# Fitting a minibinder to a bacterial YdhG-like protein

We begin with a 68-residue, three-helix minibinder that lays its second helix against the target, a bacterial YdhG-like domain-containing protein.

Starting design: QSPAEMTPEQFEAEIEHLARLMVKSPHIGRQYVEMMRDMLADDPPASKQVKEIHARAEVLAKKLRAQQ

Target: MDTFNTFLETIDNDKHKATLSEVLNWIADTFPNLKTTIKWNQPMFTDHGTFIIGFSVAKQHFSIAPEAKALKEYTQQIEAAGYSQTSNLFRIKWSQDVNYTLLKSIIQYNIDDKSHCDTFWRP

Folding the sequences together gives this model.
């Protein structure tokens, strides 16, 4: 998790910083085999060198990028959780609760689906 | 400056990298820029940079192919 310290320090709002730090720590604790990296100045988790999930921040929300395939697989569950989404991202407002059951499912899906992936991104 | 906004050094390096990926394979280059766009979509200054990186990398890739 030290890898993400510089990124987290760019978040001016202390509550926003605490919320995202809690999410990132929860991922590291729940999936201890994932590695942390920074790409395009964004925090990312990888498994055996392949991208699993990444994060970005905005003023009113943070965004979760699980690649389009995973997003499409979980479109209905993301909607049911009350999160807005694009074809590539879903967004959790800083005022919303984080659905860790959903987050766990998405991460596990990518770990399983990409178990034989030898590139950083899905081909 | 936003959290995802690239420095001038990062920006120029991404143009070069993407152009070389495009020369190696248009498919690989396309996937790379789509993933960069996805990850930076929520940061408007960085999203603007991605559009510029893509446009400049296309120009550079054409120049590099002509030299082959």
């Amino acid at each position: 998790m030290d890898t993400f310290n510089t990124f987290l320090e760019t978040i001016d709002n202390d509550k926003h910083k605490a919320t995202l730090s809690e999410v990132l720590n929860w991922i590291a604790d729940t999936f201890p085999n994932l590695k942390t990296t920074i790409k395009w100045n964004q925090p990312m988790f990888t498994d055996h060198g392949t991208f699993i999930i990444g994060f970005s921040v905005a003023k009113q929300h943070f965004s979760i990028a699980p690649e389009a395939k995973a997003l499409k697989e979980y479109t209905q569950q993301i909607e049911a959780a009350g999160y807005s989404q694009t074809s590539n991202l879903f967004r959790i407002k800083w005022s919303q609760d984080v659905n860790y059951t959903l987050l766990k499912s998405i991460i596990q899906y990518n770990i399983d689906d990409k178990s034989h992936c030898d590139t950083f991104w899905r081909p | 400056q936003s959290p995802a906004e690239m420095t001038p050094e990062q920006f120029e390096a991404e143009i070069e990298h993407l152009a070389r990926l495009m020369v190696k394979s248009p498919h690989i280059g396309r996937q790379y820029v789509e993933m960069m766009r996805d990850m930076l979509a929520d940061d408007p200054p960085a999203s603007k940079q991605v559009k510029e990186i893509h446009a400049r990398a296309e120009v550079l890739a054409k120049k590099l192919r002509a030299q082959q």

Look first at the target's Trp40, a loop residue around which the binder gathers Tyr32, Met35, Met36, Met39 and Leu40. Met39 also reaches the target's strands. The binder's opening loop and first helix hydrogen-bond to target Asn41, while its Asp42, just past the second helix, pairs with target Ser63 and Arg91.

Every structure and binding effect here is predicted by computer, and none is measured in a laboratory.

## 1. Positions 28 and 38

We change the binder's isoleucine 28 to glutamine and aspartate 38 to glutamate, both in the second helix. This variant is predicted to bind better, so both substitutions carry forward.

Glu38 keeps the aspartate's hydrogen bond to target Asn88, adds one to Thr86 and rests against Leu89. Gln28 only grazes target Pro123. Glutamate's extra reach is the likelier explanation, though the substitutions are not separated.

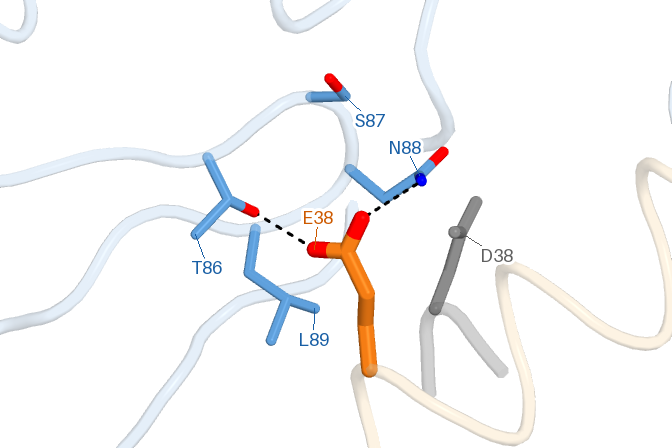
Aspartate 38 to glutamate, with the old side chain gray, the new one orange, and target Thr86, Ser87, Asn88 and Leu89 blue. Here and below, any dashes link polar atoms that lie close in one sampled model; a bond that most other predictions lack is treated as absent in the text.

## 2. Positions 5 and 36

Next come glutamate 5 to histidine and methionine 36 to isoleucine. The modelled interaction gets much weaker than in the best design so far.

Ile36 still meets target Trp40, but the hydrogen bonds to target Asn41 from the binder's position 5 backbone and Gln10 disappear. The opening loop may be unsettled, or branched isoleucine may fit the helix poorly.

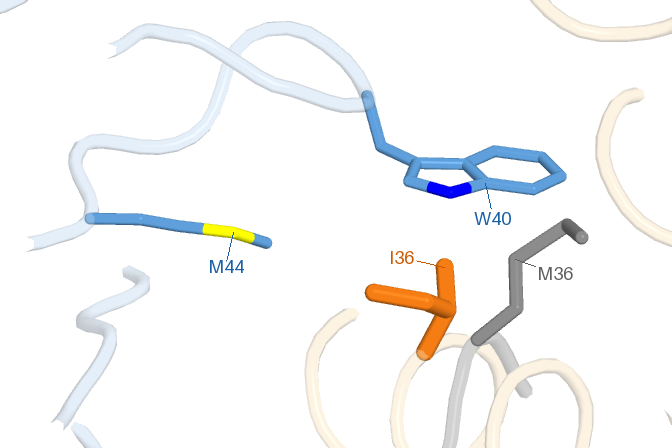
Methionine 36 to isoleucine, near target Trp40 and Met44.

## 3. Positions 38 and 39

Now take glutamate 38 to aspartate and methionine 39 to glutamine. The pair is expected to reduce affinity.

Asp38 gives up target Thr86 and Leu89. Gln39 hydrogen-bonds to target Trp40 but loses methionine's fit against Gln42, Met44, Gly54 and Phe55. A polar amide probably suits that largely nonpolar patch less well, and either loss could contribute.

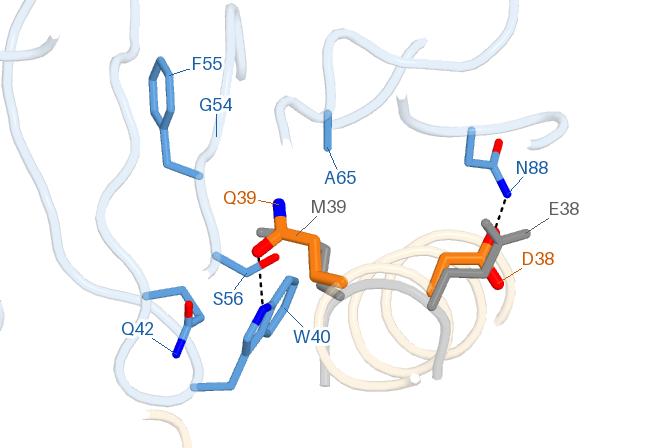
Methionine 39 to glutamine and glutamate 38 to aspartate, with target residues including Trp40, Ser56 and Asn88.

## 4. Positions 33 and 58

With valine 33 to leucine in the second helix and glutamate 58 to lysine in the third, the variant outperforms in silico and becomes the best design so far.

Neither position holds a steady contact with the target, before or after, so contacts do not explain this. An effect on the binder's own fold is possible.

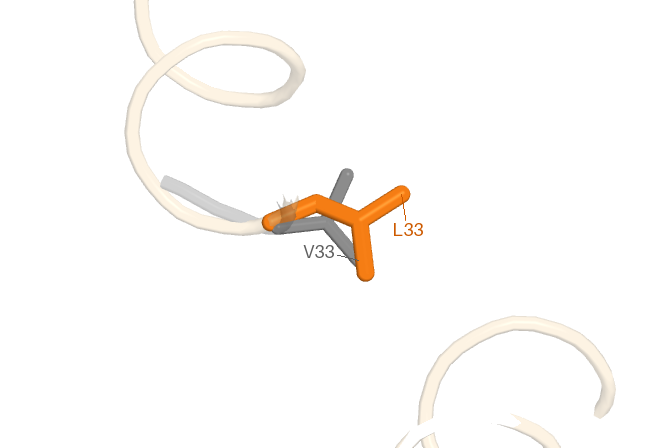
Valine 33 to leucine, with no target residue near enough to draw.

## 5. Positions 28 and 31

Here we have glutamine 28 to tryptophan and glutamine 31 to tryptophan. By the model, this variant is far less likely to bind.

Both glutamines only brush the target's tail, around Pro123. The variant cannot be placed reliably on the target, so its contacts are unknown. Crowding by the large rings is one guess.

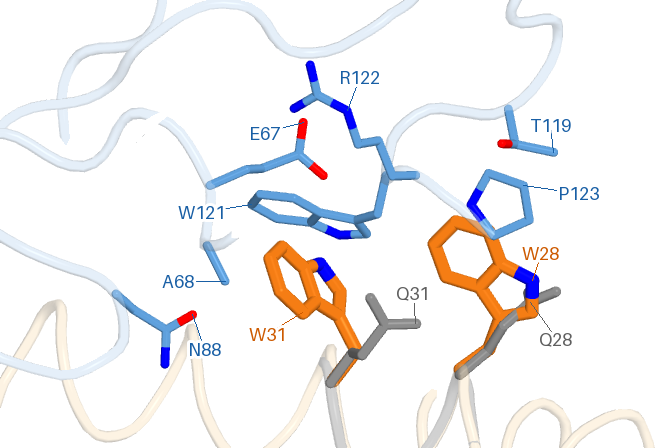
Glutamines 28 and 31 to tryptophan, laid onto the earlier design's pose near target Trp121, Arg122 and Pro123.

## 6. Positions 39 and 42

Consider methionine 39 to valine with aspartate 42 to isoleucine. The variant is predicted to bind much worse.

Val39 retains only target Trp40, apparently too short to reach the strands. Ile42 touches target His61 but cannot make the hydrogen bond that Asp42 by now forms there. The binder's neighbouring Met35, Glu38 and Leu40 lose contacts too.

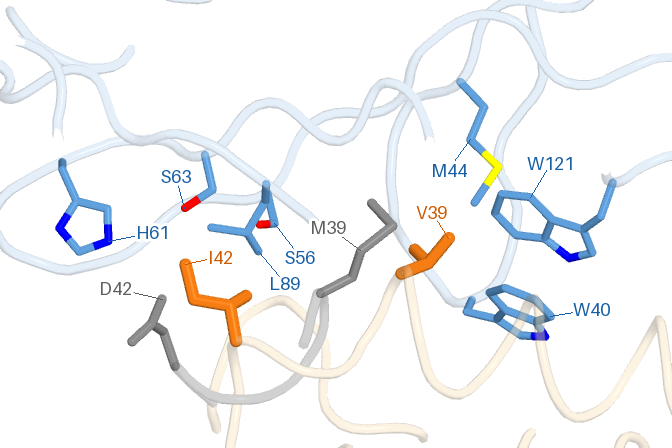
Methionine 39 to valine and aspartate 42 to isoleucine, with target residues including Trp40, Met44 and His61.

## 7. Positions 4 and 28

Changing alanine 4 to serine and glutamine 28 to phenylalanine gives a variant that underperforms in silico.

Ser4 keeps the backbone hydrogen bond to target Asn41 and adds a bond to Gln42, while Phe28 leans on target Pro123. However, binder Tyr32 loses its hydrogen bond to target Lys39. That may matter, but the contacts offer no clear explanation.

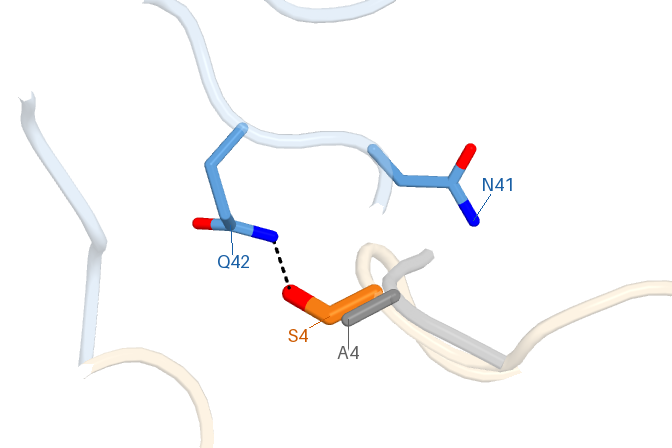
Alanine 4 to serine, beside target Asn41 and Gln42.

## 8. Positions 10 and 42

We turn to glutamine 10 to serine and aspartate 42 to tyrosine. The modelled interaction gets weaker.

In the first helix, serine seems too short to keep glutamine's hydrogen bond to target Asn41. Tyr42 lies against target Ala58 and His61 without bonding to the histidine. Each substitution therefore removes a polar link.

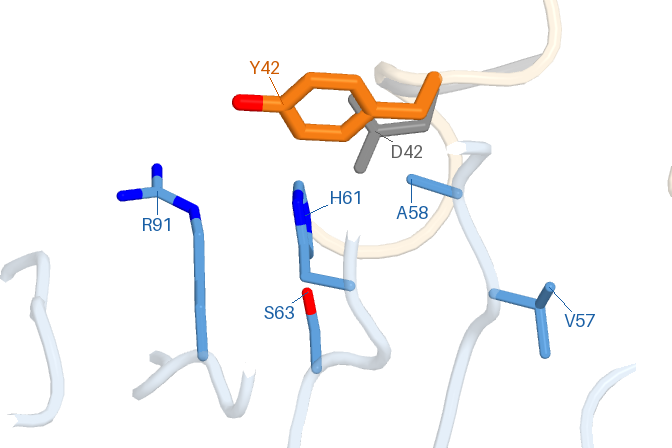
Aspartate 42 to tyrosine, near target Ala58, His61 and Arg91.

## 9. Positions 28 and 35

Together, glutamine 28 to methionine and methionine 35 to tyrosine are expected to reduce affinity sharply.

Met28 finds no steady partner. Tyr35 hydrogen-bonds to target Glu67 but lacks methionine's contact with Trp40, and binder Glu38 loses its hold on target Leu89 and the Asn88 backbone. Perhaps a rigid ring cannot settle where a flexible chain does.

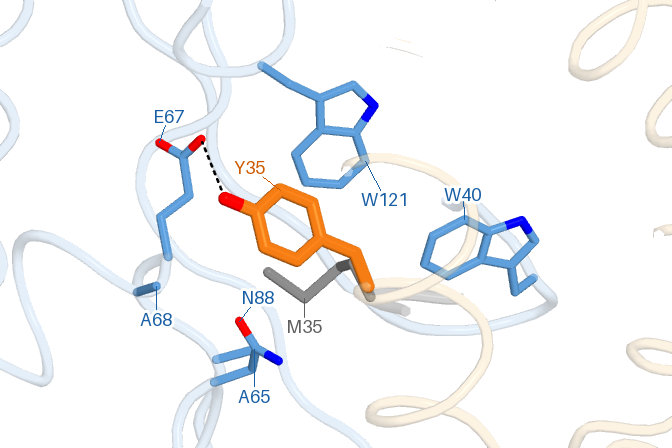
Methionine 35 to tyrosine, among target Trp40, Glu67, Asn88 and Trp121.

## 10. Positions 28 and 39

This variant combines glutamine 28 to methionine with methionine 39 to isoleucine. It underperforms in silico by a wide margin.

Met28 now meets target Thr119, while Ile39 loses target Met44, Gly54 and Phe55. Hydrophobicity alone seems insufficient at 39, where length and shape probably count. Still, Met28 appears in both this variant and the previous one, so it may share the blame.

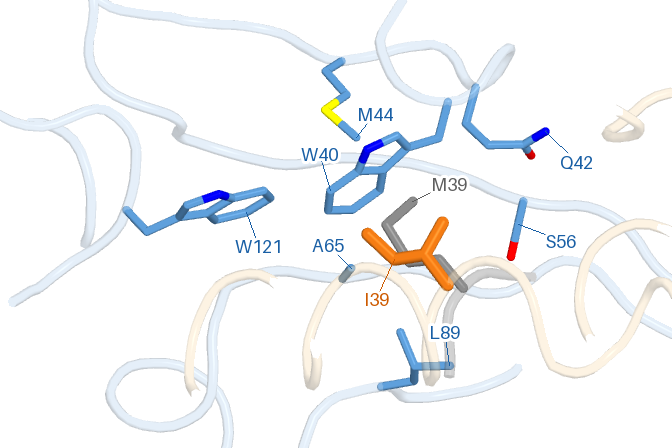
Methionine 39 to isoleucine, among target Trp40, Gln42, Met44 and Ala65.

## 11. Positions 6 and 32

Next are methionine 6 to phenylalanine and tyrosine 32 to glutamate. They are expected to enhance affinity, and both join the best design so far.

Where Met6 only skims target Asn41, Phe6 brings an aromatic ring against Trp40. Glu32 replaces tyrosine's hydrogen bonds to target Lys39 and Trp40 with a salt bridge to Lys39 and a hydrogen bond to Trp121, still touching both tryptophans. Binder His27 also engages the target's tail. Ring packing and charge pairing could each help.

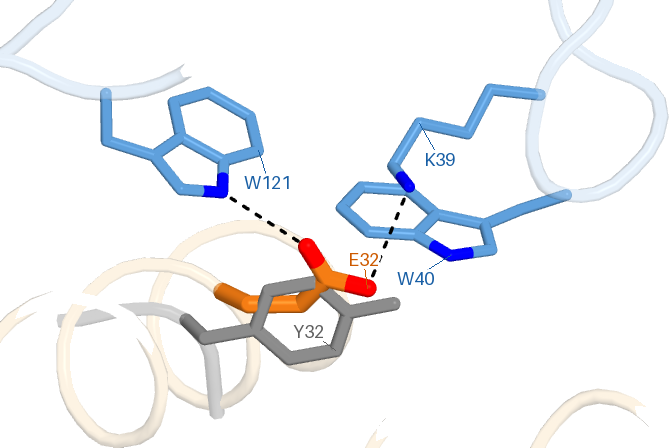
Tyrosine 32 to glutamate, beside target Lys39, Trp40 and Trp121.

## 12. Positions 6 and 28

With phenylalanine 6 to leucine and glutamine 28 to histidine, predicted binding stays about the same, and neither is kept.

Leu6 still covers target Trp40, suggesting that a ring is optional. His28 stays against target Thr119 and Trp121, trading glutamine's hydrogen bonds there for one to the Arg122 backbone. Binder His27 loses its tail contacts with no evident net cost.

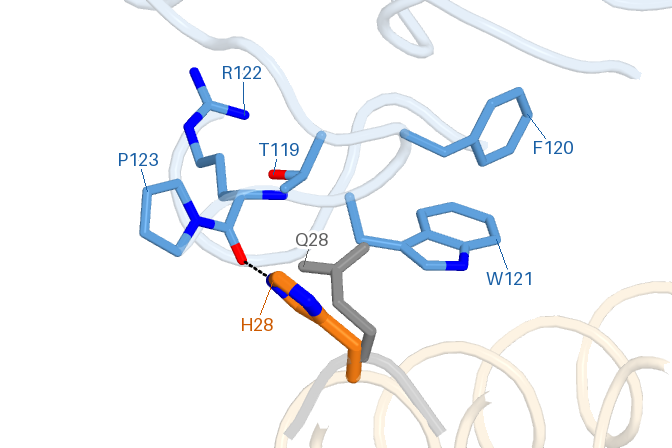
Glutamine 28 to histidine, along target Thr119 through Pro123.

## 13. Positions 36 and 42

Now we have methionine 36 to tyrosine and aspartate 42 to tyrosine. The model makes this variant less likely to bind.

Tyr36 spreads beyond target Trp40 to Lys39, Gln42 and Trp121, and Tyr42 reaches target Arg91. Yet hydrogen bonds to target His61, Thr119 and Pro123 vanish, and binder Met35 leaves Trp40. The added bulk may displace better-fitting neighbours.

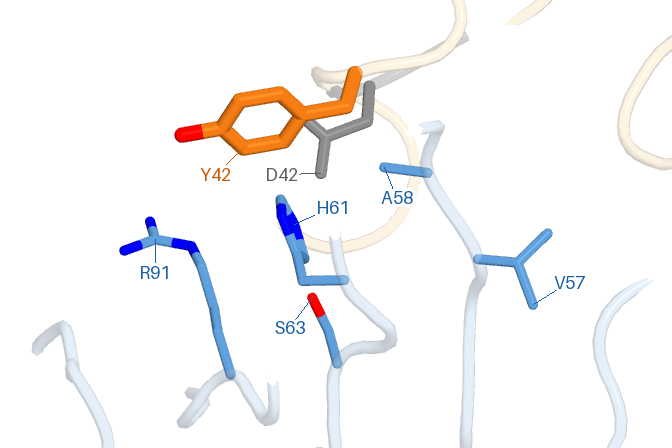
Aspartate 42 to tyrosine, with target Ala58, His61 and Arg91.

## 14. Positions 31 and 42

Glutamine 31 to valine and aspartate 42 to leucine leave the modelled interaction essentially unchanged, so the best design so far stands.

Val31 touches target Trp121, as glutamine does. Leu42 keeps target Ala58 but drops the His61 hydrogen bond. That bond thus looks dispensable, and its loss alone is unlikely to explain the earlier results involving position 42.

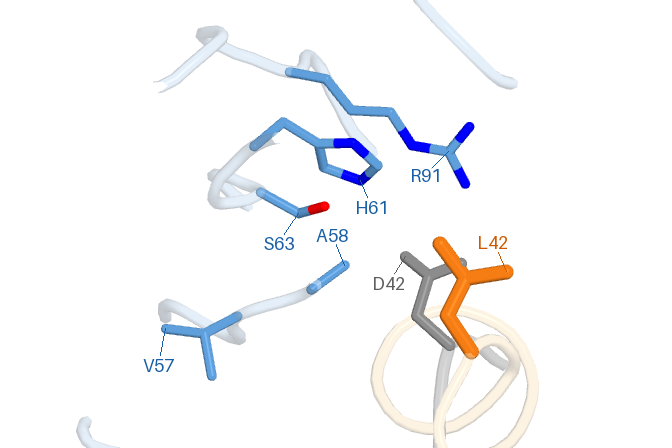
Aspartate 42 to leucine, near target Ala58 and His61.

## 15. Positions 14 and 44

Take glutamate 14 to glutamine, in the first helix, and proline 44 to glutamate, in the third. The variant performs about equally in silico and is not carried forward.

Gln14 preserves the hydrogen bond to target Trp40, so the charge seems unnecessary. Neither residue at binder position 44 steadily engages the target.

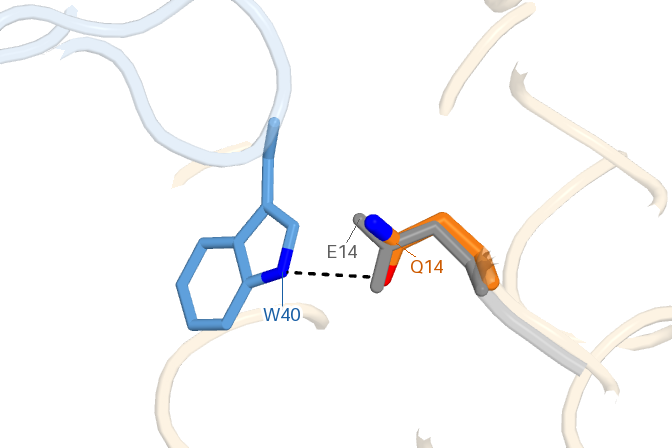
Glutamate 14 to glutamine, beside target Trp40.

## 16. Positions 5 and 32

With glutamate 5 to asparagine and glutamate 32 to proline, the design is predicted to bind far worse.

Pro32 still touches target Trp121 but loses Trp40 and the Lys39 salt bridge. The binder shifts, and its positions 4, 5 and 10 release target Asn41. Proline lacks a backbone amide hydrogen and may distort the helix, though the loop substitution could also contribute.

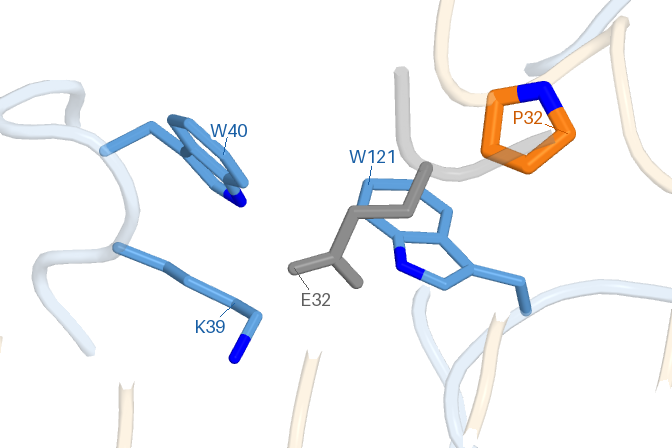
Glutamate 32 to proline, near target Lys39, Trp40 and Trp121.

## 17. Positions 14 and 32

Here the substitutions are glutamate 14 to lysine and glutamate 32 to phenylalanine. The modelled interaction weakens.

Lys14 touches target Trp40 without hydrogen-bonding. Phe32 lies against target Lys39 and both tryptophans but offers no salt bridge or hydrogen bond, and binder Met35 and Met39 lose Trp40. A more positive binder surface may also sit poorly near Lys39.

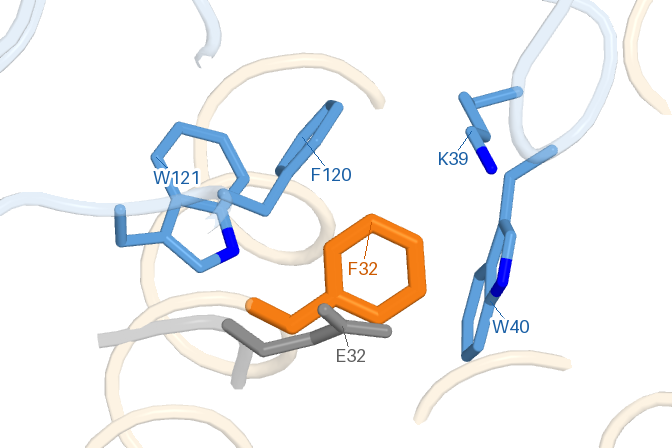
Glutamate 32 to phenylalanine, among target Lys39, Trp40, Phe120 and Trp121.

## What this target wants

The overall best is variant 11, predicted to bind far better than the start. It carries Gln28 and Glu38 from variant 1, Leu33 and Lys58 from variant 4, and its own Phe6 and Glu32.

Final design: QSPAEFTPEQFEAEIEHLARLMVKSPHQGRQELEMMREMLADDPPASKQVKEIHARAKVLAKKLRAQQ

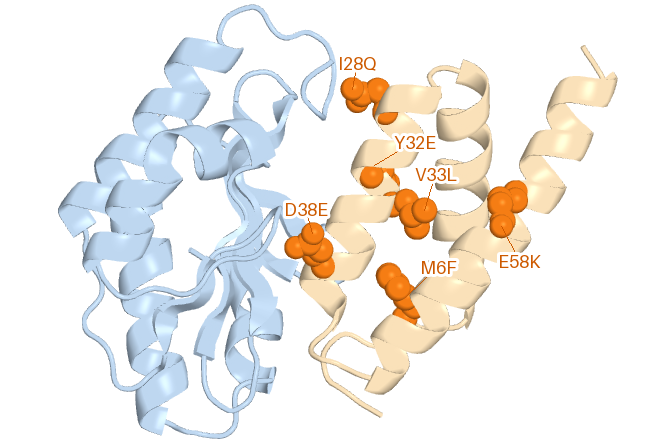
The final complex, with the target pale blue, the binder pale orange and side chains that differ from the start as orange spheres.

Because the substitutions come in pairs, lessons about single positions are inferences. The predictions favor a nonpolar cluster around target Trp40, built from binder Met35, Met36, Met39 and Leu40, with phenylalanine or leucine at 6. The case is strongest at 39, where a long, unbranched chain reaches the target's strands and every replacement accompanies weaker predicted binding.

Around that cluster, they favor polar groups with enough reach: glutamate at 32 for target Lys39 and Trp121, glutamate at 38 for target Thr86 and Asn88, and glutamate or glutamine at 14 for target Trp40. They also favor keeping the binder's opening loop and Gln10 bonded to target Asn41. The binder's edges allow some choice, with glutamine or histidine at 28, glutamine or valine at 31, and aspartate or leucine at 42.

What the predictions suggest avoiding in the binder is a short, branched or polar residue at 39, proline within the second helix, and large aromatic rings at 28, 31, 35, 36 or 42, even where those rings add contacts.